A nanobody against ribosomal protein bL17

The target was bL17, a protein of the large ribosomal subunit, from an unclassified member of the Elusimicrobiota. The site lay mainly on its β-strands and an adjoining loop.

Target sequence: MIKNRGSRKLSVTSAHRRSLLRNLATSLFLHEKITTTLAKAKEVSGFSERLITVAGRKDVNAKRAVAKEISNKEVMKKLFEVLVPRYEGRKGGFTRIYKLGTRKGDRASTAIIQLLA

Starting nanobody (VHH) sequence: QVQLVESGGGSVQAGGSLRLSCAASGTKLEKQPVGWFRQAPGKEREGVAALLHFIDYSYYADSVKGRFTVSLDNAKNTVYLQMNSLKPEDTALYYCAAVSPVDGYILDSSDYKYWGQGTQVTVSA

Folding the sequences together gives this model.
Amino acid sequence: MIKNRGSRKLSVTSAHRRSLLRNLATSLFLHEKITTTLAKAKEVSGFSERLITVAGRKDVNAKRAVAKEISNKEVMKKLFEVLVPRYEGRKGGFTRIYKLGTRKGDRASTAIIQLLA
Amino acid sequence: QVQLVESGGGSVQAGGSLRLSCAASGTKLEKQPVGWFRQAPGKEREGVAALLHFIDYSYYADSVKGRFTVSLDNAKNTVYLQMNSLKPEDTALYYCAAVSPVDGYILDSSDYKYWGQGTQVTVSA
Repeated sequence: MIKNRGSRKLSVTSAHRRSLLRNLATSLFLHEKITTTLAKAKEVSGFSERLITVAGRKDVNAKRAVAKEISNKEVMKKLFEVLVPRYEGRKGGFTRIYKLGTRKGDRASTAIIQLLA
Repeated sequence: QVQLVESGGGSVQAGGSLRLSCAASGTKLEKQPVGWFRQAPGKEREGVAALLHFIDYSYYADSVKGRFTVSLDNAKNTVYLQMNSLKPEDTALYYCAAVSPVDGYILDSSDYKYWGQGTQVTVSA
């Protein structure tokens, strides 16, 4: 059996998934709510909350780390100037997910993820 | 103590309109999901609409989309379900519900804590 394509597919899939997470997090920070699949909402929730936590350090290393994930300059400014101060003193729980539809009737559930005010 | 009281049910001919009200005490409806559910005889309770006012969002079951509208009067702490172009299939006991667990499904009845008594809607051909 030929195996070498599985390794390459996993690498491409990881890069594609990471790019998707960056785009979703950028949209979430900009608009403070987005609609996506439940699976993506759960992933971007953790990803976005980690970015807010890292940004809370405010040092050069924090700015560099966040800049690897968020290239949009306006969103970068909002993150450090608006979102970080909003959540100062809070340890996690910066997002909330609302699952649209019902538990039984939907395998590709749509969800809303929001930043908490 | 949270209480929800529905009103506005009644009988109407197909094509008609009704507006249901859900007045709440003991909680602010603007701060959490509020759901409308219905149960026809011999059927399971189904989600009809949900209002997430705090993020300016409303969601509708496919069967009522475009015909039903949910809204909030915050001063009265009351959610409305405006039902237009009613069909006999809309005949049911209608309930409002509030305060779902964190991370719940907005049209899943098992994810809502507080319920009203229901108001009957009957649509004749």

All structures and changes in binding described here came from prediction, and none from measurement. Residues were numbered sequentially along each chain, with no antibody numbering scheme.

In the starting model, the binder's CDR2 lay against target Lys33, Tyr98, Leu100, Ile112 and Gln114. CDR3 ran along target Lys99 to Arg103, making backbone hydrogen bonds and salt bridges. Each candidate was made from and compared with the reference, meaning the best design up to that point.

G104M, in CDR3, was predicted to impair binding. The glycine had only grazed target Lys99, and the methionine variant could not be placed reliably on the target. A side chain may have restricted the loop in this design, but there were no new contacts from which to judge.

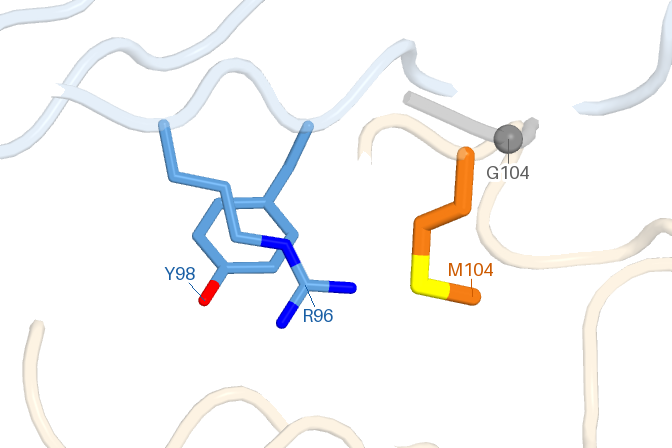
G104M is shown near target Arg96 and Tyr98, with the old side chain in gray, the new one in orange and target residues in blue. Dashes in these pictures mark polar contacts in a single prediction; the text counts only contacts that most of the models share.

L52Y, in CDR2, was expected to hurt. Binder Leu52 had rested against the ring of target Tyr98, whereas the tyrosine version gave no trustworthy model of the complex. A larger, rigid ring may have fitted poorly in the space that leucine filled.

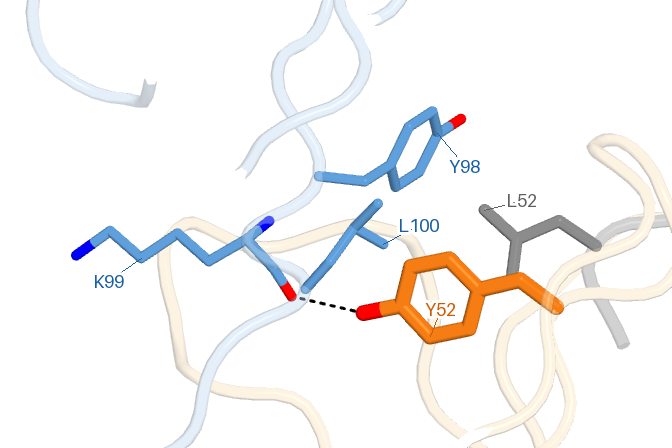
L52Y is shown with target Tyr98, Lys99 and Leu100.

Together, Y57W in CDR2 and G104F in CDR3 were predicted to destabilize the complex. Binder Tyr57 had covered target Leu100 and Ile112, while Gly104 had hardly reached target Lys99. Both mutations added aromatic bulk, but the candidate's placement was uncertain and neither could be blamed alone.

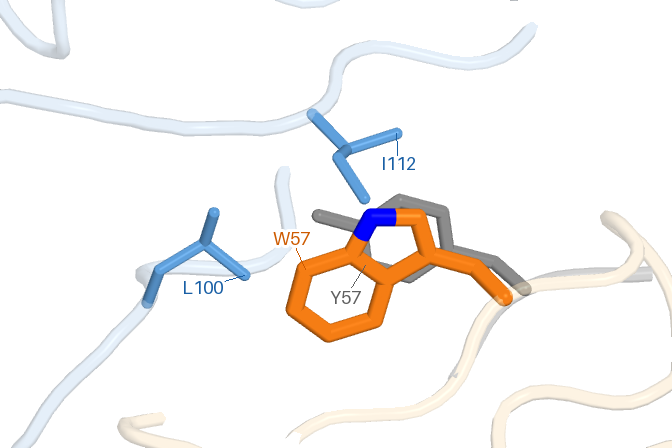
Y57W is shown with target Leu100 and Ile112.

A candidate combining L52Y with I106Q in CDR3 was predicted to impair binding. Binder Ile106 had paired its backbone with target Lys99 and leaned on target Leu100. No dependable pose emerged. Polar glutamine plausibly suited that leucine less well, although L52Y had already been unfavorable by itself.

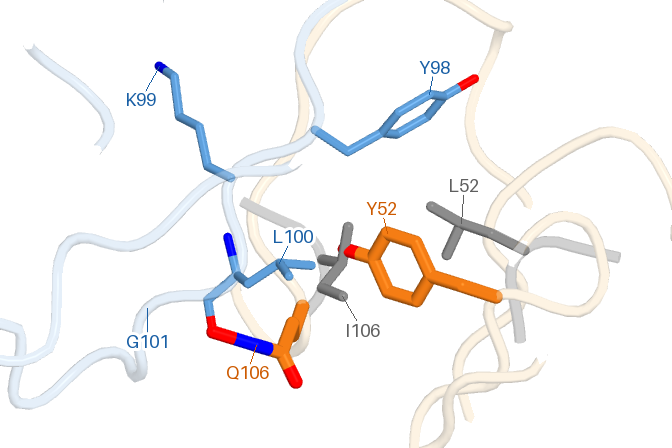
I106Q and L52Y are shown with target Tyr98, Lys99, Leu100 and Gly101.

G104Y was expected to hurt. Glycine's faint contact with target Lys99 again gave way to an unresolved binding mode. The starting design had thus accepted neither a flexible nor an aromatic side chain here, for reasons the contacts did not reveal.

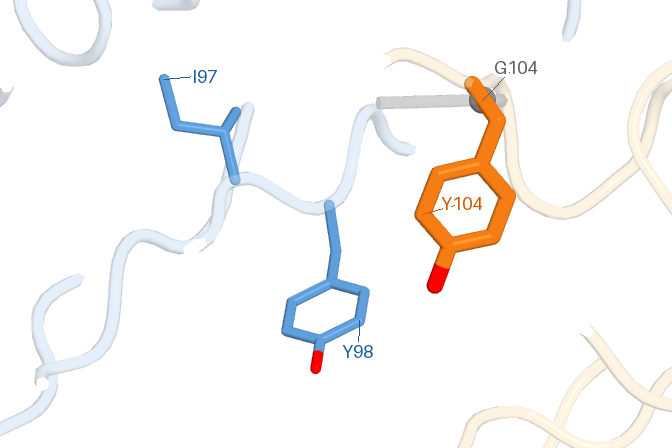
G104Y is shown with target Ile97 and Tyr98.

I106G was predicted to destabilize the complex severely. Glycine removed the side chain that had met target Leu100, and no convincing pose remained. It could in principle still bond to the backbone of target Lys99, but its flexibility may have made that pairing harder to hold. The starting design remained the reference.

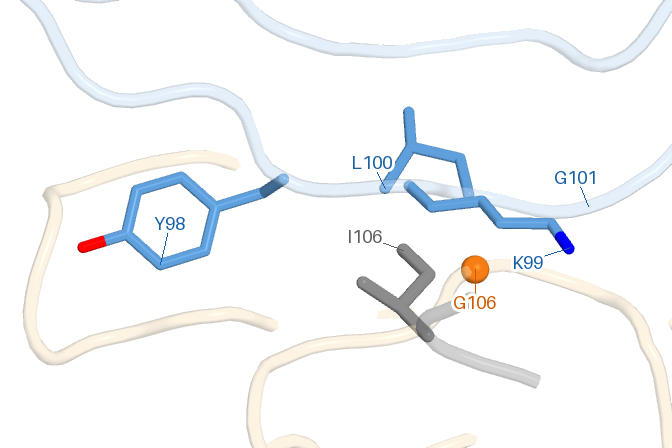
I106G is shown with target Tyr98, Lys99, Leu100 and Gly101.

P33V in CDR1, made with Y57F in CDR2, was predicted to improve binding greatly. Binder Pro33 had sat against target Tyr98, which valine only brushed. Phe57 kept the contacts with target Leu100 and Ile112, and shedding the hydroxyl may have suited that nonpolar patch. Elsewhere, binder Ile55 reached target Tyr98 and binder Pro101 settled against target Arg96 and Tyr98, while binder Tyr59 left target Gly101. This suggested that the loops had reseated, though neither mutation could be credited separately. Both were carried forward in the new reference.

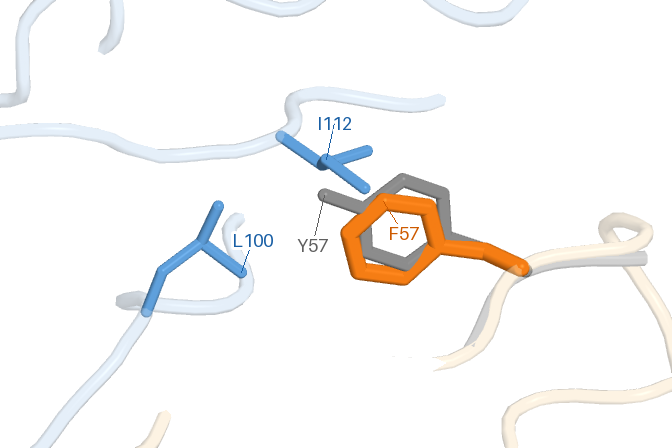
Y57F is shown with target Leu100 and Ile112.

D108Y, in CDR3, was expected to hurt badly. The aspartate had formed a salt bridge with target Arg103 and a hydrogen bond to its backbone. Tyrosine offered a bulky, neutral ring that may have been hard to accommodate beside this loop, and the candidate could not be positioned with confidence.

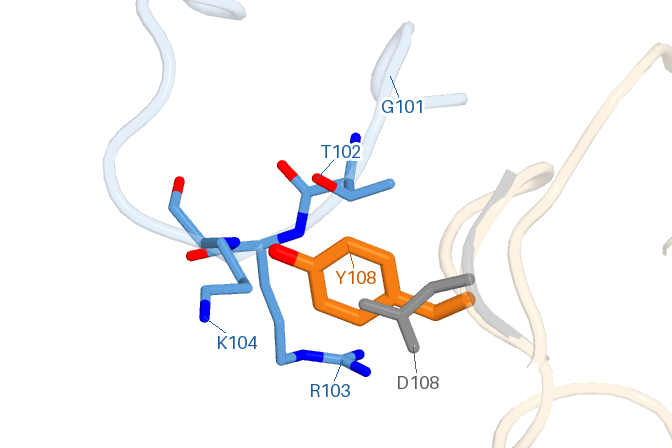
D108Y is shown laid onto the earlier design's pose, with target Gly101, Thr102, Arg103 and Lys104.

On the updated reference, L52Y was predicted to impair binding sharply. Leucine's contact with target Tyr98 disappeared, and the tyrosine merely skimmed target Gln114. Binder Pro101 also came away from target Arg96 and Tyr98, and binder Leu107 lost its packing against target Gly101. The larger ring therefore seemed to disturb the fit as far away as CDR3.

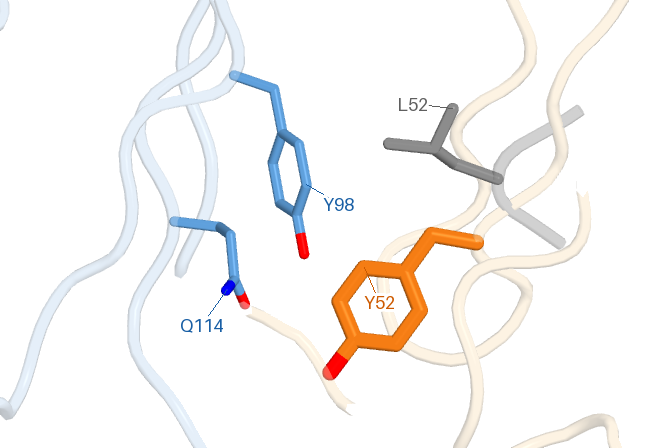
L52Y is shown with target Tyr98 and Gln114.

G104L was predicted to stabilize the complex. In the reference, Gly104 already shared a backbone hydrogen bond with target Lys99, which it had lacked at the start. Leucine kept that bond and added nonpolar contact with target Tyr98. Binder Ile106 gave up its own contact with that ring, and binder Asp103 gained one with target Ile97. The contrast with methionine, phenylalanine and tyrosine could have reflected leucine's shape or the reseated loop, since those three were tried only before P33V and Y57F. This candidate became the reference.

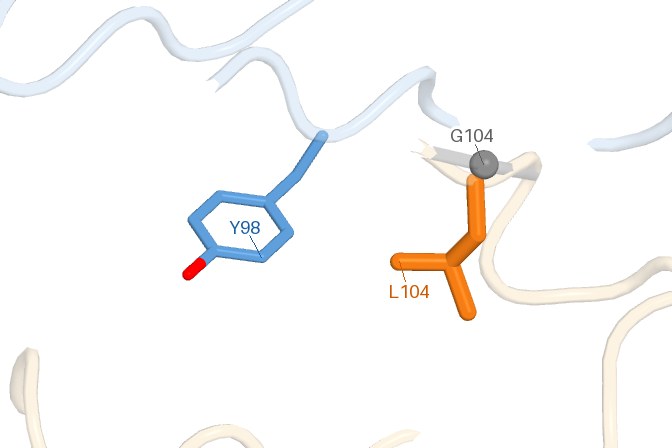
G104L is shown with target Tyr98.

Y59L in CDR2 with D103E in CDR3 was predicted to leave binding about the same. Leucine touched target Leu100 as the tyrosine had. Glutamate stayed against target Ile97 but exchanged a hydrogen bond to its backbone for a salt bridge with target Lys99. Gains and losses may have balanced, and the pair was not kept.

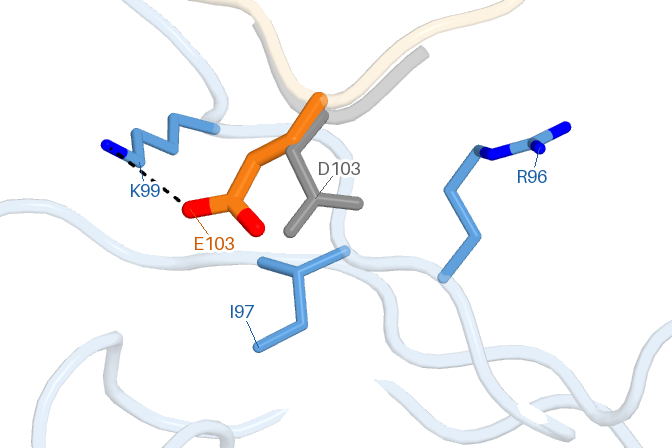
D103E is shown with target Arg96, Ile97 and Lys99.

V102Y and D103R, both in CDR3, were expected to make little difference. Like valine, the tyrosine stayed at the fringe of target Arg96, Ile97 and Tyr98. Arginine still lay against Ile97 without the hydrogen bond, and binder Asp56 gained a backbone hydrogen bond to target Lys33. Tolerance of a charge reversal suggested that binder position 103 did not need an acid. The reference was unchanged.

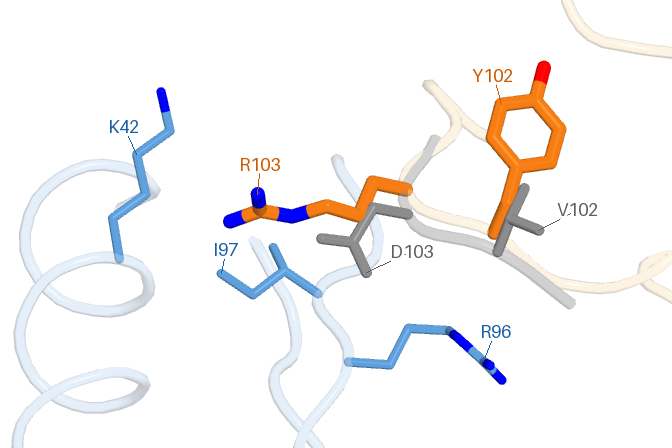
D103R and V102Y are shown with target Lys42, Arg96 and Ile97.

The CDR3 pair Y105R and D108S was predicted to destabilize the complex greatly. Binder Tyr105 had spread across target Lys99, Gly101, Thr102 and Arg103, but arginine reached only Lys99. Serine lost the aspartate's hold on target Thr102 and Arg103. Hydrogen bonds from binder Leu107 to target Gly101 and from binder Ser110 to target Arg103 also vanished. Adding a positive charge and removing a negative one probably suited this basic stretch poorly, though the two effects were not separated.

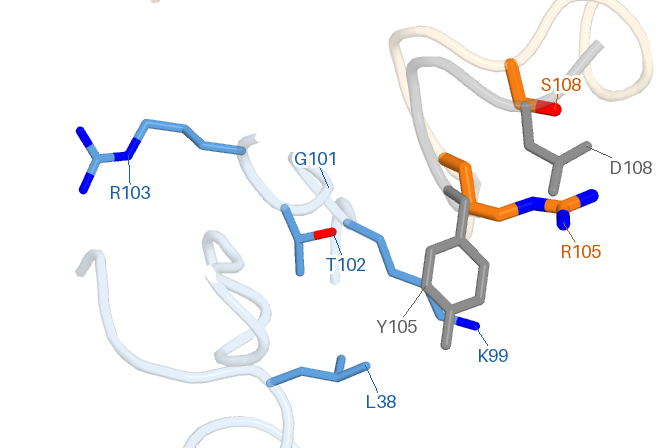
Y105R and D108S are shown with target Leu38, Lys99, Gly101, Thr102 and Arg103.

I55G, in CDR2, was expected to hurt a great deal. Isoleucine had nestled among target Lys33, Tyr98 and Ile112, with a backbone hydrogen bond to Lys33, whereas glycine made no lasting contact. Binder Phe54, Phe57 and Pro101 lost contacts with target Tyr98, Leu100 and Arg96, respectively. New contacts to Tyr98 from binder Val33, His53 and Ile106 did not compensate, suggesting that Ile55 had anchored its neighbors.

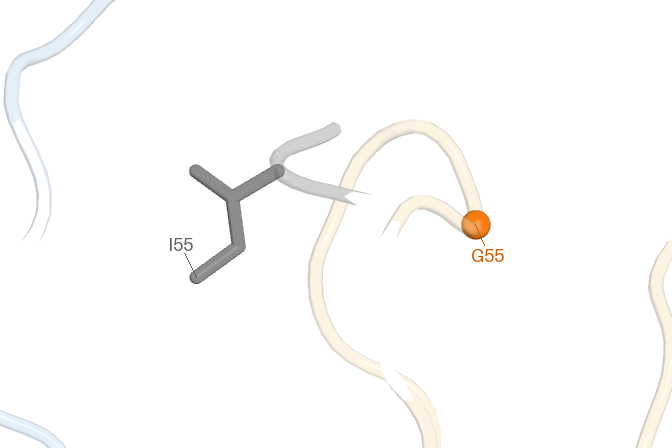
I55G is shown with the old binder laid onto the new pose and no target residue near enough to draw.

V102W with D108T was predicted neither to improve nor to impair binding appreciably. Tryptophan remained as marginal to target Arg96, Ile97 and Tyr98 as valine had been. Threonine scarcely met target Arg103, so the salt bridge was lost, as were the hydrogen bonds from binder Leu107 and Ser110. The contacts did not explain why this cost so little, but the result argued against the Asp108 salt bridge being indispensable. Neither mutation was kept.

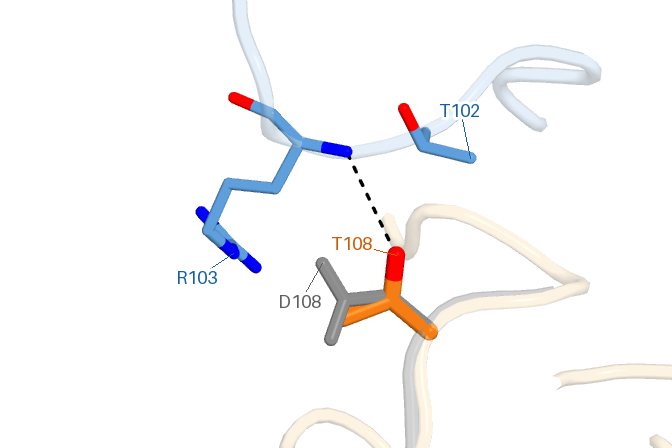
D108T is shown with target Thr102 and Arg103.

The best design overall carried P33V, Y57F and G104L and was predicted to bind far better than the start. Its interface, modelled with moderate confidence, also included a salt bridge from binder framework residue Asp62 to target Arg107.

Final nanobody sequence: QVQLVESGGGSVQAGGSLRLSCAASGTKLEKQVVGWFRQAPGKEREGVAALLHFIDFSYYADSVKGRFTVSLDNAKNTVYLQMNSLKPEDTALYYCAAVSPVDLYILDSSDYKYWGQGTQVTVSA

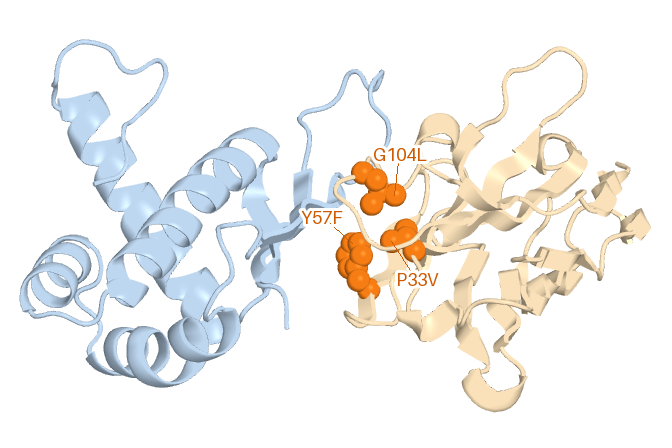
The whole final complex is shown with the target in pale blue, the binder in pale orange and side chains that differ from the start as orange spheres.

Overall, the predictions favored closely fitted nonpolar side chains over target Tyr98, Leu100 and Ile112. In the binder, that meant leucine at 52, isoleucine at 55 and 106, phenylalanine at 57 together with valine at 33, and, in that setting, leucine at 104. They also favored a CDR3 backbone paired with target Lys99 and Gly101, with binder Tyr105 across the loop and binder Asp108 and Asp111 facing target Arg103. Binder positions 59, 102 and 103 tolerated change in the pairs tried, as did 108 when given threonine. The changes they disfavored were glycine at 55 or 106, tyrosine at 52 or 108, methionine or tyrosine at 104 in the starting design, and the pairs Y57W with G104F and Y105R with D108S.